# Mutating a nanobody against a DUF6933 domain-containing protein

The target was a DUF6933 domain-containing protein from an unclassified Lactobacillus.

Target sequence: MIIYATKQTFERYKIVEPQNLSDPIKRELAEQTVQQEATDSLPEWGAKIFYFDRRKCLQLSNFASKFTLFLFDIKLADMDDLGSFIVTYLLRLYDGDTKMLAALHKMFEASPVVVFDRLKNRNVIATLNFAQREVVDEKYDLYDFFEGNVLNTLKINRFVNFRRLVTIKLNDKRKYIYPGERFRELLVERYR

Starting nanobody, numbered sequentially along its chain: QVQLVESGGGLVQAGGSLRLSCAASGRTFSTKAMGWFRQAPGKEREFVAAIFLRIDFTYYADSVKGRFTISRDNAKNTVYLQMNSLKPEDTAVYYCAAKLGSGAFISSKGYQYWGQGTQVTVSS

A model of the two together, with the target as the first chain:
């Protein structure tokens, strides 16, 4: 799994590129992951920092499907364990979906390592910026997802992936999709 | 750099209970998750349960869900597997494993450190 992060995300989270990892075992594993998974849009994600309720947060978007996770209150130490946040949200969002859960477990086995690199894809940058502006800043209000003093982050991520339409380009045509449905379709097909 | 020692295995009658313990020592601060796996004679090692150490999340194989509970005691660097309503098909060697990275937590390939195993035998 390759996470391509924006410049600001690299700086604020003190992310290190694969070739600059000090641990030689981690560096070799990261370089192998990039070699195997680069240009396969399914294990490729874009990442962009955002701020909510005075805390650093992280937006992740899948290249292939525009499936998006908004992760709240992500600390620098959590960057070493970001894959656990991704895994636990994916399992919760697809709970009760036997085919998708089987595909997810196969994906976790095939792409077990999370690697960071710099985000250069302009279309993915634009996708991240638009989704963040719409969901966090302007069209929707994340404060509506508070249940008492607790933010319902699972409900946010369910809404974003299963109730918010996004545009993709297929065969030079624009098509509206739910990212959660598109991501499921791609994974179930890959790992059937 | 992480040593894992299982204990609490033994012989029990069907419908009974056991609690397995996994004591972790060494450089445990790098561990992201702990898992239990089991291997019956003539079968491949299978996932039983996992606990994430920084995220409040536990996950179970369908075959043990509702009967087994994974828990932890951070002060003792110990993970437990409470096994209730045991069945003869639960008979296996149970392995504790530690995961340093993220990703494949239900696959044995996702775990870097392993204990020696403890035998659990459920008689009918």
């Amino acid at each position: 799994m390759i996470i391509y992060a924006t410049k600001q995300t690299f700086e604020r989270y003190k992310i290190v590129e694969p070739q600059n990892l000090s641990d030689p075992i981690k560096r070799e594993l990261a370089e192998q992951t990039v070699q195997q998974e680069a240009t396969d849009s399914l294990p490729e994600w874009g990442a962009k920092i955002f701020y909510f309720d005075r805390r650093k947060c992280l937006q992740l978007s899948n290249f292939a499907s525009k499936f998006t996770l908004f992760l709240f209150d992500i600390k620098l130490a959590d960057m070493d364990d970001l894959g656990s946040f991704i895994v636990t949200y994916l399992l919760r969002l697809y709970d009760g979906d036997t085919k998708m859960l089987a595909a997810l477990h196969k994906m976790f086995e095939a792409s077990p390592v999370v690697v960071f690199d710099r985000l250069k894809n302009r279309n993915v940058i634009a996708t991240l910026n638009f989704a963040q502006r719409e969901v966090v800043d302007e069209k929707y209000d994340l404060y509506d997802f508070f249940e008492g003093n607790v933010l319902n982050t699972l409900k946010i991520n369910r809404f974003v992936n299963f109730r918010r339409l996004v545009t993709i380009k297929l065969n030079d045509k624009r098509k509206y999709i739910y990212p959660g449905e598109r991501f499921r379709e791609l994974l179930v097909e890959r790992y059937r | 750099q992480v040593q894992l020692v299982e204990s609490g295995g033994g012989l029990v009658q069907a419908g009974g209970s056991l609690r397995l313990s996994c004591a972790a020592s060494g450089r445990t601060f790098s561990t992201k998750a702990m898992g239990w796996f089991r291997q019956a004679p003539g079968k491949e090692r299978e996932f039983v349960a996992a606990i994430f150490l920084r995220i409040d999340f536990t996950y179970y194989a369908d075959s043990v869900k509702g009967r087994f509970t994974i828990s932890r005691d951070n002060a003792k660097n110990t993970v437990y597997l409470q096994m209730n309503s045991l069945k003869p098909e639960d008979t296996a060697v149970y392995y504790c494993a530690a995961k340093l990275g993220s990703g494949a937590f239900i696959s044995s390939k996702g775990y870097q450190y392993w204990g020696q195993g403890t035998q659990v035998t459920v008689s009918s």

Nothing here was measured: the complexes were predicted structures, and every effect on binding was computed from them.

Round 1. The binder was mutated from F to L at position 57, in CDR2, and from S to Y at position 107, in CDR3. F57 had rested on target T88, L91 and R92, and S107 had hydrogen-bonded to target E109. The predicted effect was strongly negative relative to the starting design. No reliable pose emerged, so the loss of a flat ring could not be separated from the replacement of a small polar group by a bulky one.

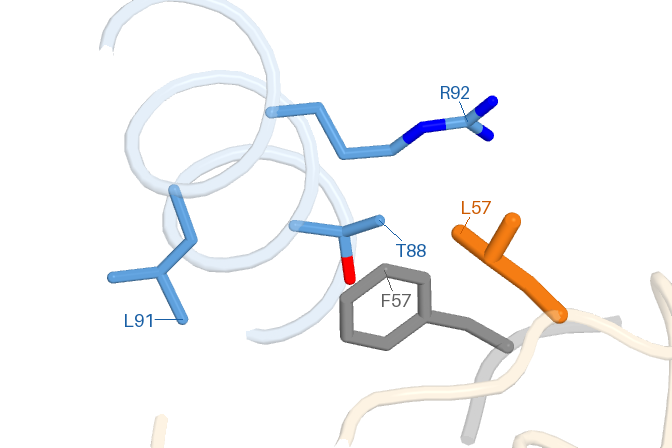
F to L at position 57 beside target T88, L91 and R92, with the old side chain gray, the new one orange and target residues blue. Dashes in these pictures mark polar contacts in a single prediction; the text goes by what most predictions agree on, which may be fewer bonds.

Round 2. Two CDR3 serines changed, S to T at position 102 and S to D at position 107. S102 had lain against target G83 and S84, hydrogen-bonding to the G83 backbone, while S107 had bonded to E109. The pair was computed to be highly unfavorable, and the starting design remained the running best. The binder could not be placed with confidence, though an aspartate beside target E109 would plausibly be repelled.

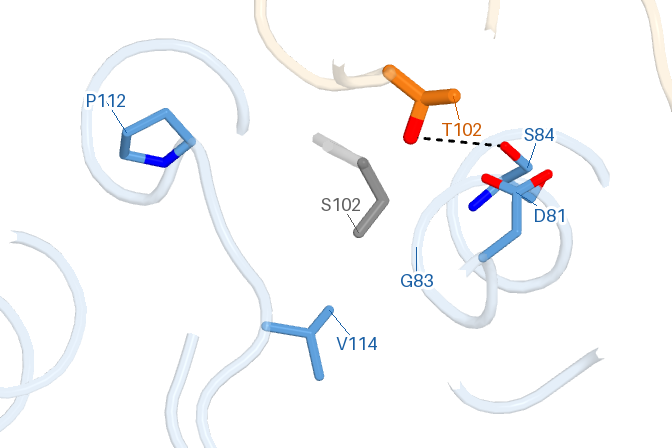
S to T at position 102, with target G83, S84 and P112.

Round 3. The mutations were F to Y at position 57 and I to W at position 106. F57 had covered target T88, L91 and R92, whereas I106 had touched only H105. The predicted effect was strongly positive, and this became the running best. Y57 kept the same partners, while W106 spread across target V87, H105, F108 and E109, hydrogen-bonding to H105 and E109. The pose shifted: binder K32 and R54 gained hydrogen bonds to the target backbone, K99 formed a salt bridge with target D81, and S102 left G83. The broad indole may have helped by covering more helix surface, but neither mutation was tested alone.

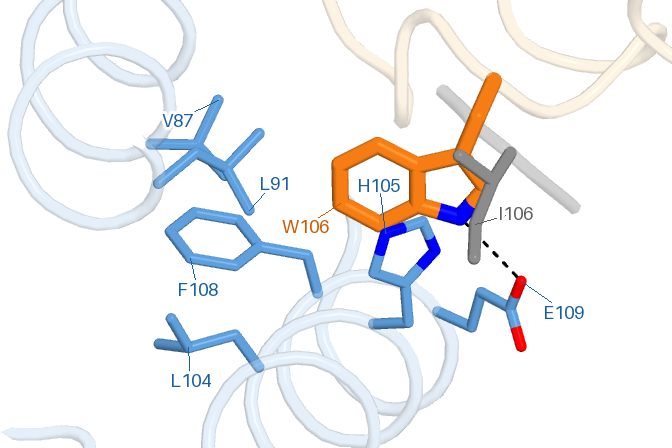
I to W at position 106, among target V87, H105, F108 and E109.

Round 4. CDR2 received F to Y at position 52 and I to Y at position 55. F52 had contacted target S84 and T88, and I55 had contacted S84, F85 and T88. Both were discarded after being computed to be very unfavorable. In a shifted pose, Y52 hydrogen-bonded to target D81, but Y55 only grazed D78, and binder K32 and R54 lost the backbone bonds they had just gained. The new polar contacts apparently did not repay the lost packing around F85 and T88.

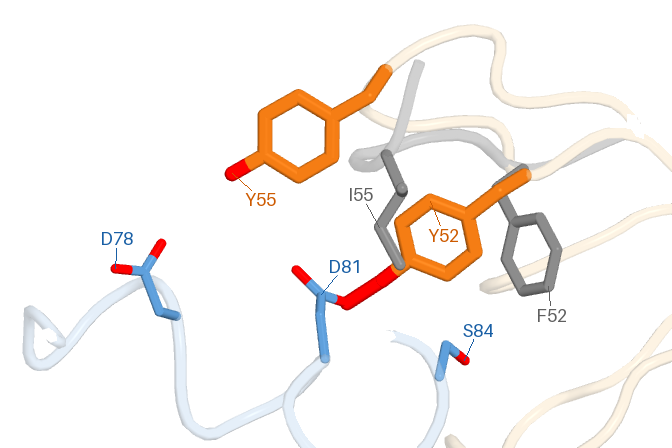
F to Y at position 52 and I to Y at position 55 near target D78, D81 and S84, with the old binder laid onto the new pose.

Round 5. This round combined K to Y at position 32, in CDR1, with Y to V at position 59, in CDR2. K32 had touched target D81 and hydrogen-bonded to the A77 backbone. Y59 had leaned on L91 and H105, with a hydrogen bond to the latter. The predicted effect was sharply negative, leaving the running best unchanged. There was no dependable pose to inspect, but losing either a positive charge near acidic residues or the reach of tyrosine could have been costly.

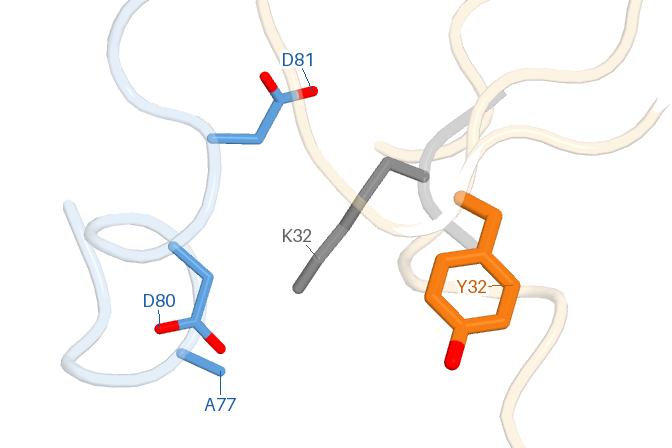
K to Y at position 32 near target A77, D80 and D81, with the variant laid onto the earlier design's pose.

Round 6. CDR3 was changed by G to N at position 101 and G to L at position 103. G101 had brushed target D80 and D81, and G103 had shared a backbone hydrogen bond with P112. The combination was computed to be favorable and became the running best. L103 kept that bond and nestled among target M1, G83, F108, P112 and V114, while N101 only skimmed P112. Binder R54 gained packing against D78 and F85, and K99 lost its salt bridge. Filling a hydrophobic patch with leucine seemed the likeliest benefit, although it was not isolated.

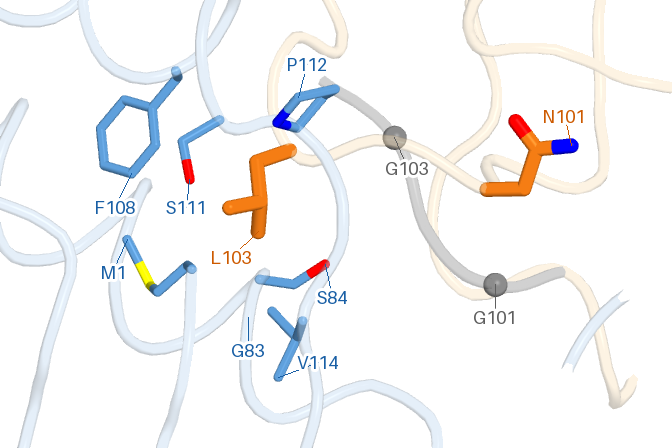
G to L at position 103 and G to N at position 101, with target M1, G83, F108, P112 and V114.

Round 7. The mutations were K to R at position 32, I to L at position 55 and S to P at position 102. K32 had engaged target A77 and D81, I55 had sat on S84 and F85, and S102 had scarcely reached P112. Together they had a strongly negative predicted effect and were not kept. R32 formed salt bridges with target D80 and D81, L55 retained the isoleucine's partners, and P102 met G83 and S84. However, binder R54 lost its bond to the D73 backbone and its packing on D78 and F85. The added salt bridges may have come at the expense of the fit nearby.

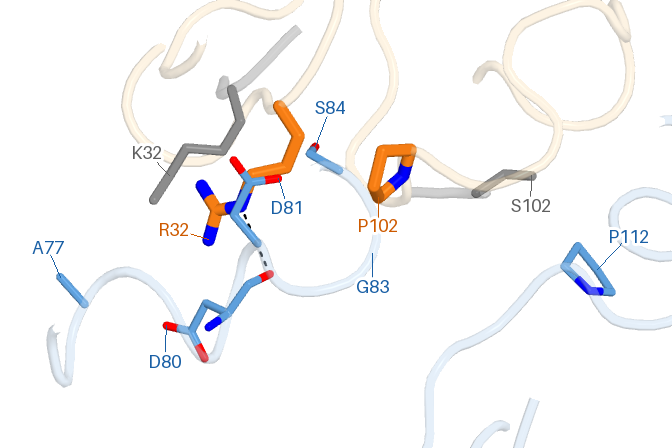
K to R at position 32 and S to P at position 102, with target A77, D80, D81, G83 and S84.

Round 8. K to R at position 32 and S to P at position 102 were now paired with A to T at position 104. K32 had touched target A77 and D81, S102 had grazed P112, and A104 had abutted E109. This set was computed to be unfavorable, so the round 6 design stood. R32 made a salt bridge to target D81, P102 touched S84, and T104 contacted F108 and E109. Binder R54 again lost D73 and F85, and L103 lost M1. The repetition cast suspicion on R32 or P102 without distinguishing them.

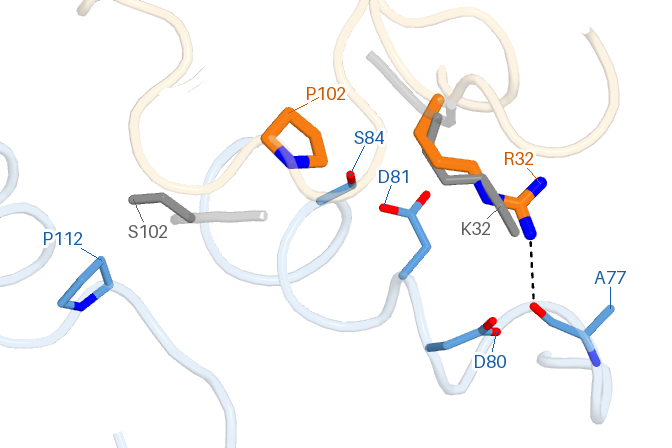
K to R at position 32 and S to P at position 102, near target D80, D81, S84 and P112.

Round 9. The binder took F to I at position 52, I to L at position 55 and S to P at position 102. F52 had lain on target S84 and T88, I55 on S84 and F85, and S102 at the edge of P112. The predicted effect was positive, and the new running best carried all three. I52 touched target S84, L55 covered F85 and T88, and P102 settled against G83 and S84. Binder N101 now hydrogen-bonded to the P112 backbone in place of L103, which gained V113, though R54 lost some contacts. Proline may have steadied the loop. Since L55 and P102 also appeared in round 7, the difference lay in keeping K32, introducing I52, or both.

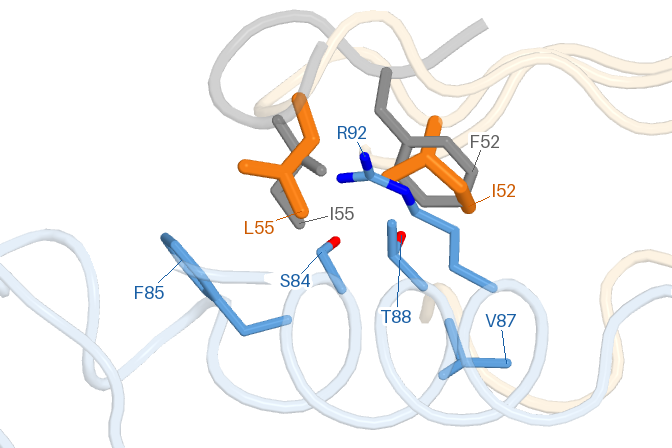
I to L at position 55 and F to I at position 52, beside target S84, F85 and T88.

Round 10. The changes were R to A at position 54, Y to M at position 57 and A to E at position 104. R54 had formed a salt bridge with target D78 and touched F85, Y57 had spanned T88, L91 and R92, and A104 had adjoined F108 and E109. The variant was computed to be highly unfavorable and was dropped. Its pose was uncertain. Possible causes were the missing salt bridge, the missing ring and a new negative charge beside target E109.

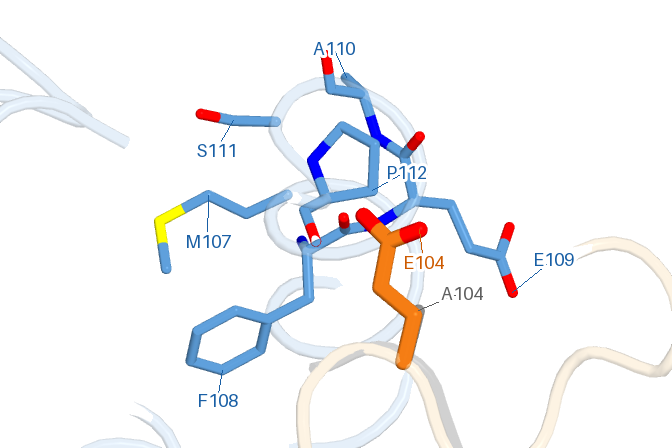
A to E at position 104 near target F108, E109 and P112, with the variant laid onto the earlier design's pose.

Round 11. CDR2 was altered by L to G at position 55 and Y to L at position 59. L55 had covered target F85 and T88, and Y59 had touched L91 and hydrogen-bonded to H105. A large negative effect was predicted, and the round 9 design stayed in place. No trustworthy pose resulted, but glycine offers no side chain for packing and leucine no hydroxyl for bonding, so either could have contributed.

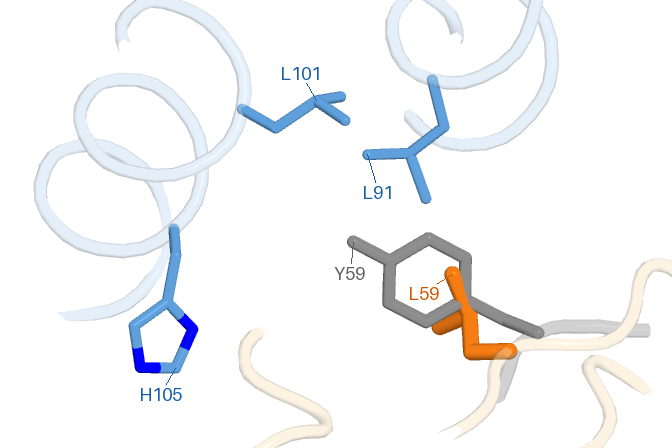
Y to L at position 59, with target L91, L101 and H105.

Round 12. Y to L at position 59 was combined with N to M at position 101. Y59 had engaged target L91 and H105, while N101 had bonded to the P112 backbone and touched V113. The pair was computed to be strongly unfavorable and was set aside. L59 kept L91 but lost H105, M101 found no stable partner, and binder F105 came away from target L91. Binder K32 gained a salt bridge to D81, which evidently did not compensate. Lost polar contacts at either mutated site were a plausible cause.

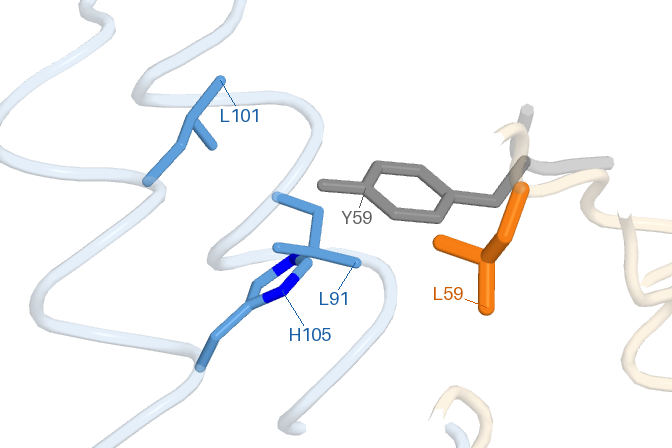
Y to L at position 59, facing target L91 and H105.

Round 13. The mutations were Y to F at position 57, N to G at position 101 and W to I at position 106, each restoring a starting residue. Y57 had touched target T88, L91 and R92, N101 had held P112 and V113, and W106 had covered V87, H105 and F108 while bonding to E109. The predicted effect was essentially neutral, and the running best was retained. F57 kept the same partners, G101 made no lasting contact, and I106 touched only H105. New contacts from binder I52, F105 and S107 to target V87, H105 and E109, respectively, may have compensated. The round 3 mutations thus seemed dispensable in this background, as did N101, which pointed toward Y59 as the costlier loss in round 12.

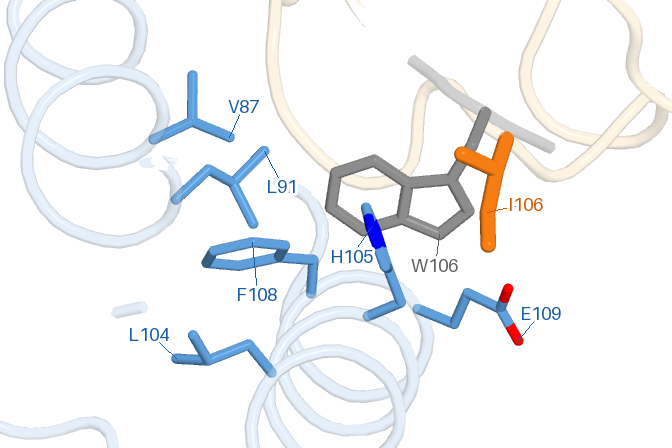
W to I at position 106, with target V87, H105, F108 and E109.

Round 14. The same sites received Y to Q at position 57, N to Y at position 101 and W to A at position 106. The old residues had contacted, in turn, target T88, L91 and R92; P112 and V113; and V87, H105, F108 and E109. These changes were computed to be very unfavorable and were rejected. Q57 and A106 made only glancing contact with target T88 and H105, Y101 reached K26 and V113, and binder Y59 lost its hold on H105. The contrast with round 13 suggested a need for a ring at 57 or some bulk at 106, though Y101 might also have interfered.

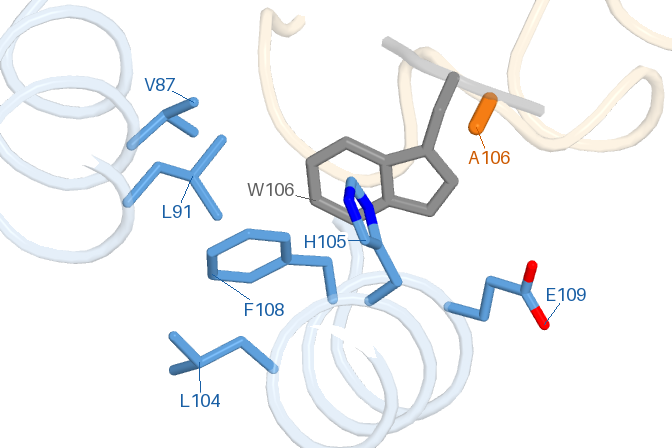
W to A at position 106, opposite target V87, H105, F108 and E109.

Round 15. This variant carried R to Q at position 54 and L to I at position 55. R54 had paired with target D78 and touched F85, and L55 had rested on F85 and T88. The predicted effect was heavily negative, so neither was adopted. The pose could not be established. Because earlier designs had accommodated I55, the loss of the arginine and its salt bridge was the likelier cause.

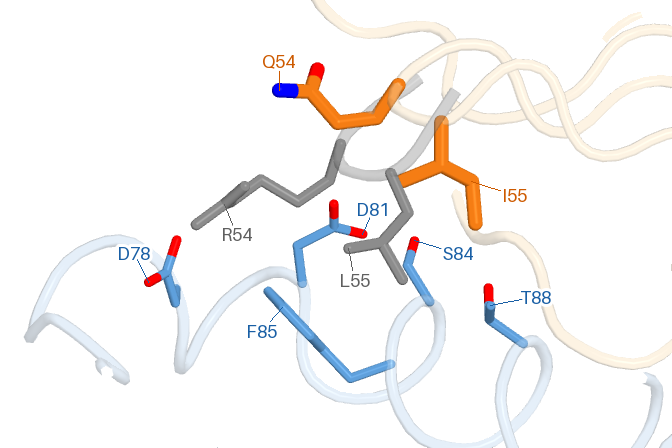
R to Q at position 54 and L to I at position 55, near target D78, F85 and T88.

Round 16. Y to F at position 57 was joined by W to R at position 106. Y57 had lain across target T88, L91 and R92, and W106 had contacted V87, H105, F108 and E109. Computed binding was about unchanged, and the running best stood. F57 preserved the ring's contacts, while R106 touched only H105 and made no salt bridge to E109. Binder I52, F105 and S107 gained the same contacts as in round 13, suggesting that neighbors could make up for the indole.

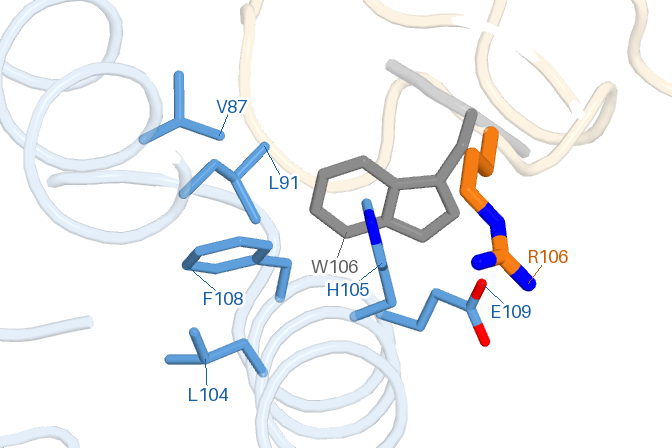
W to R at position 106, among target V87, H105, F108 and E109.

Round 17. The mutations were L to Y at position 55 and S to G at position 107. L55 had fitted against target F85 and T88, and S107 had lightly touched E109. They were computed to be strongly unfavorable and were not carried forward. No convincing pose was obtained. Together with round 4, the result hinted that tyrosine was too bulky at 55, although added loop flexibility from G107 could also have mattered.

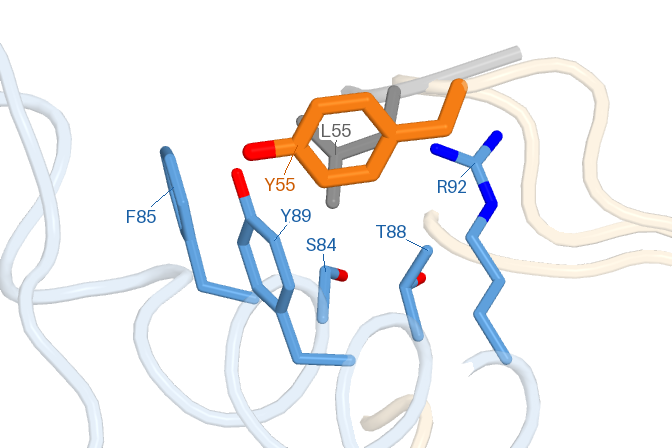
L to Y at position 55, with target S84, F85, T88 and R92.

The best design overall was that of round 9, which also carried the mutations of rounds 3 and 6. Its modelled interface was confident, and its predicted binding was far more favorable than that of the start.

Final sequence: QVQLVESGGGLVQAGGSLRLSCAASGRTFSTKAMGWFRQAPGKEREFVAAIILRLDYTYYADSVKGRFTISRDNAKNTVYLQMNSLKPEDTAVYYCAAKLNPLAFWSSKGYQYWGQGTQVTVSS

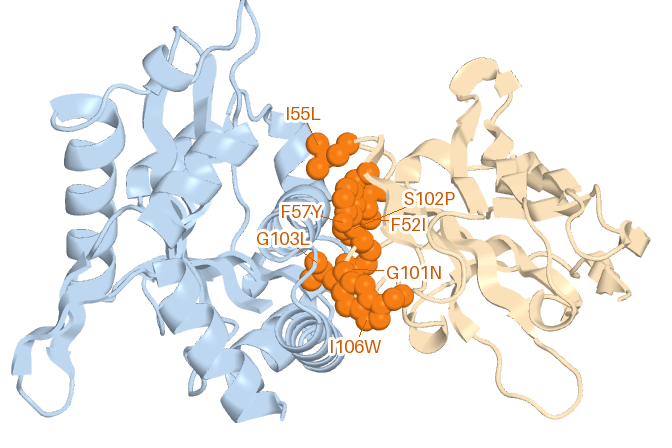
The whole final complex, with the target pale blue, the binder pale orange and side chains differing from the start as orange spheres.

The predictions favored a binder that covered the target's helical surface with hydrophobic side chains and added a few polar anchors. In CDR2, that meant aliphatic residues at 52 and 55 against target S84, F85 and T88, and an aromatic ring, F or Y, at 57 over T88, L91 and R92. Binder R54 paired with target D78, and Y59 hydrogen-bonded to H105. In CDR1, lysine was favored at 32, beside target D81.

In CDR3, the favored arrangement placed P102 against target G83 and S84, L103 in the patch around F108, P112 and V114, a small A104 beside E109, and F105 on V87 and L91. Position 101 accepted N or G, and position 106 accepted W, I or R.

The predictions disfavored variants that replaced K32, R54, Y59 or S107, removed the ring at 57, put tyrosine or glycine at 55, shrank 106 to alanine, or set an acidic side chain near target E109. Each of these changes came with others, so they marked likely risks rather than individually proven costs.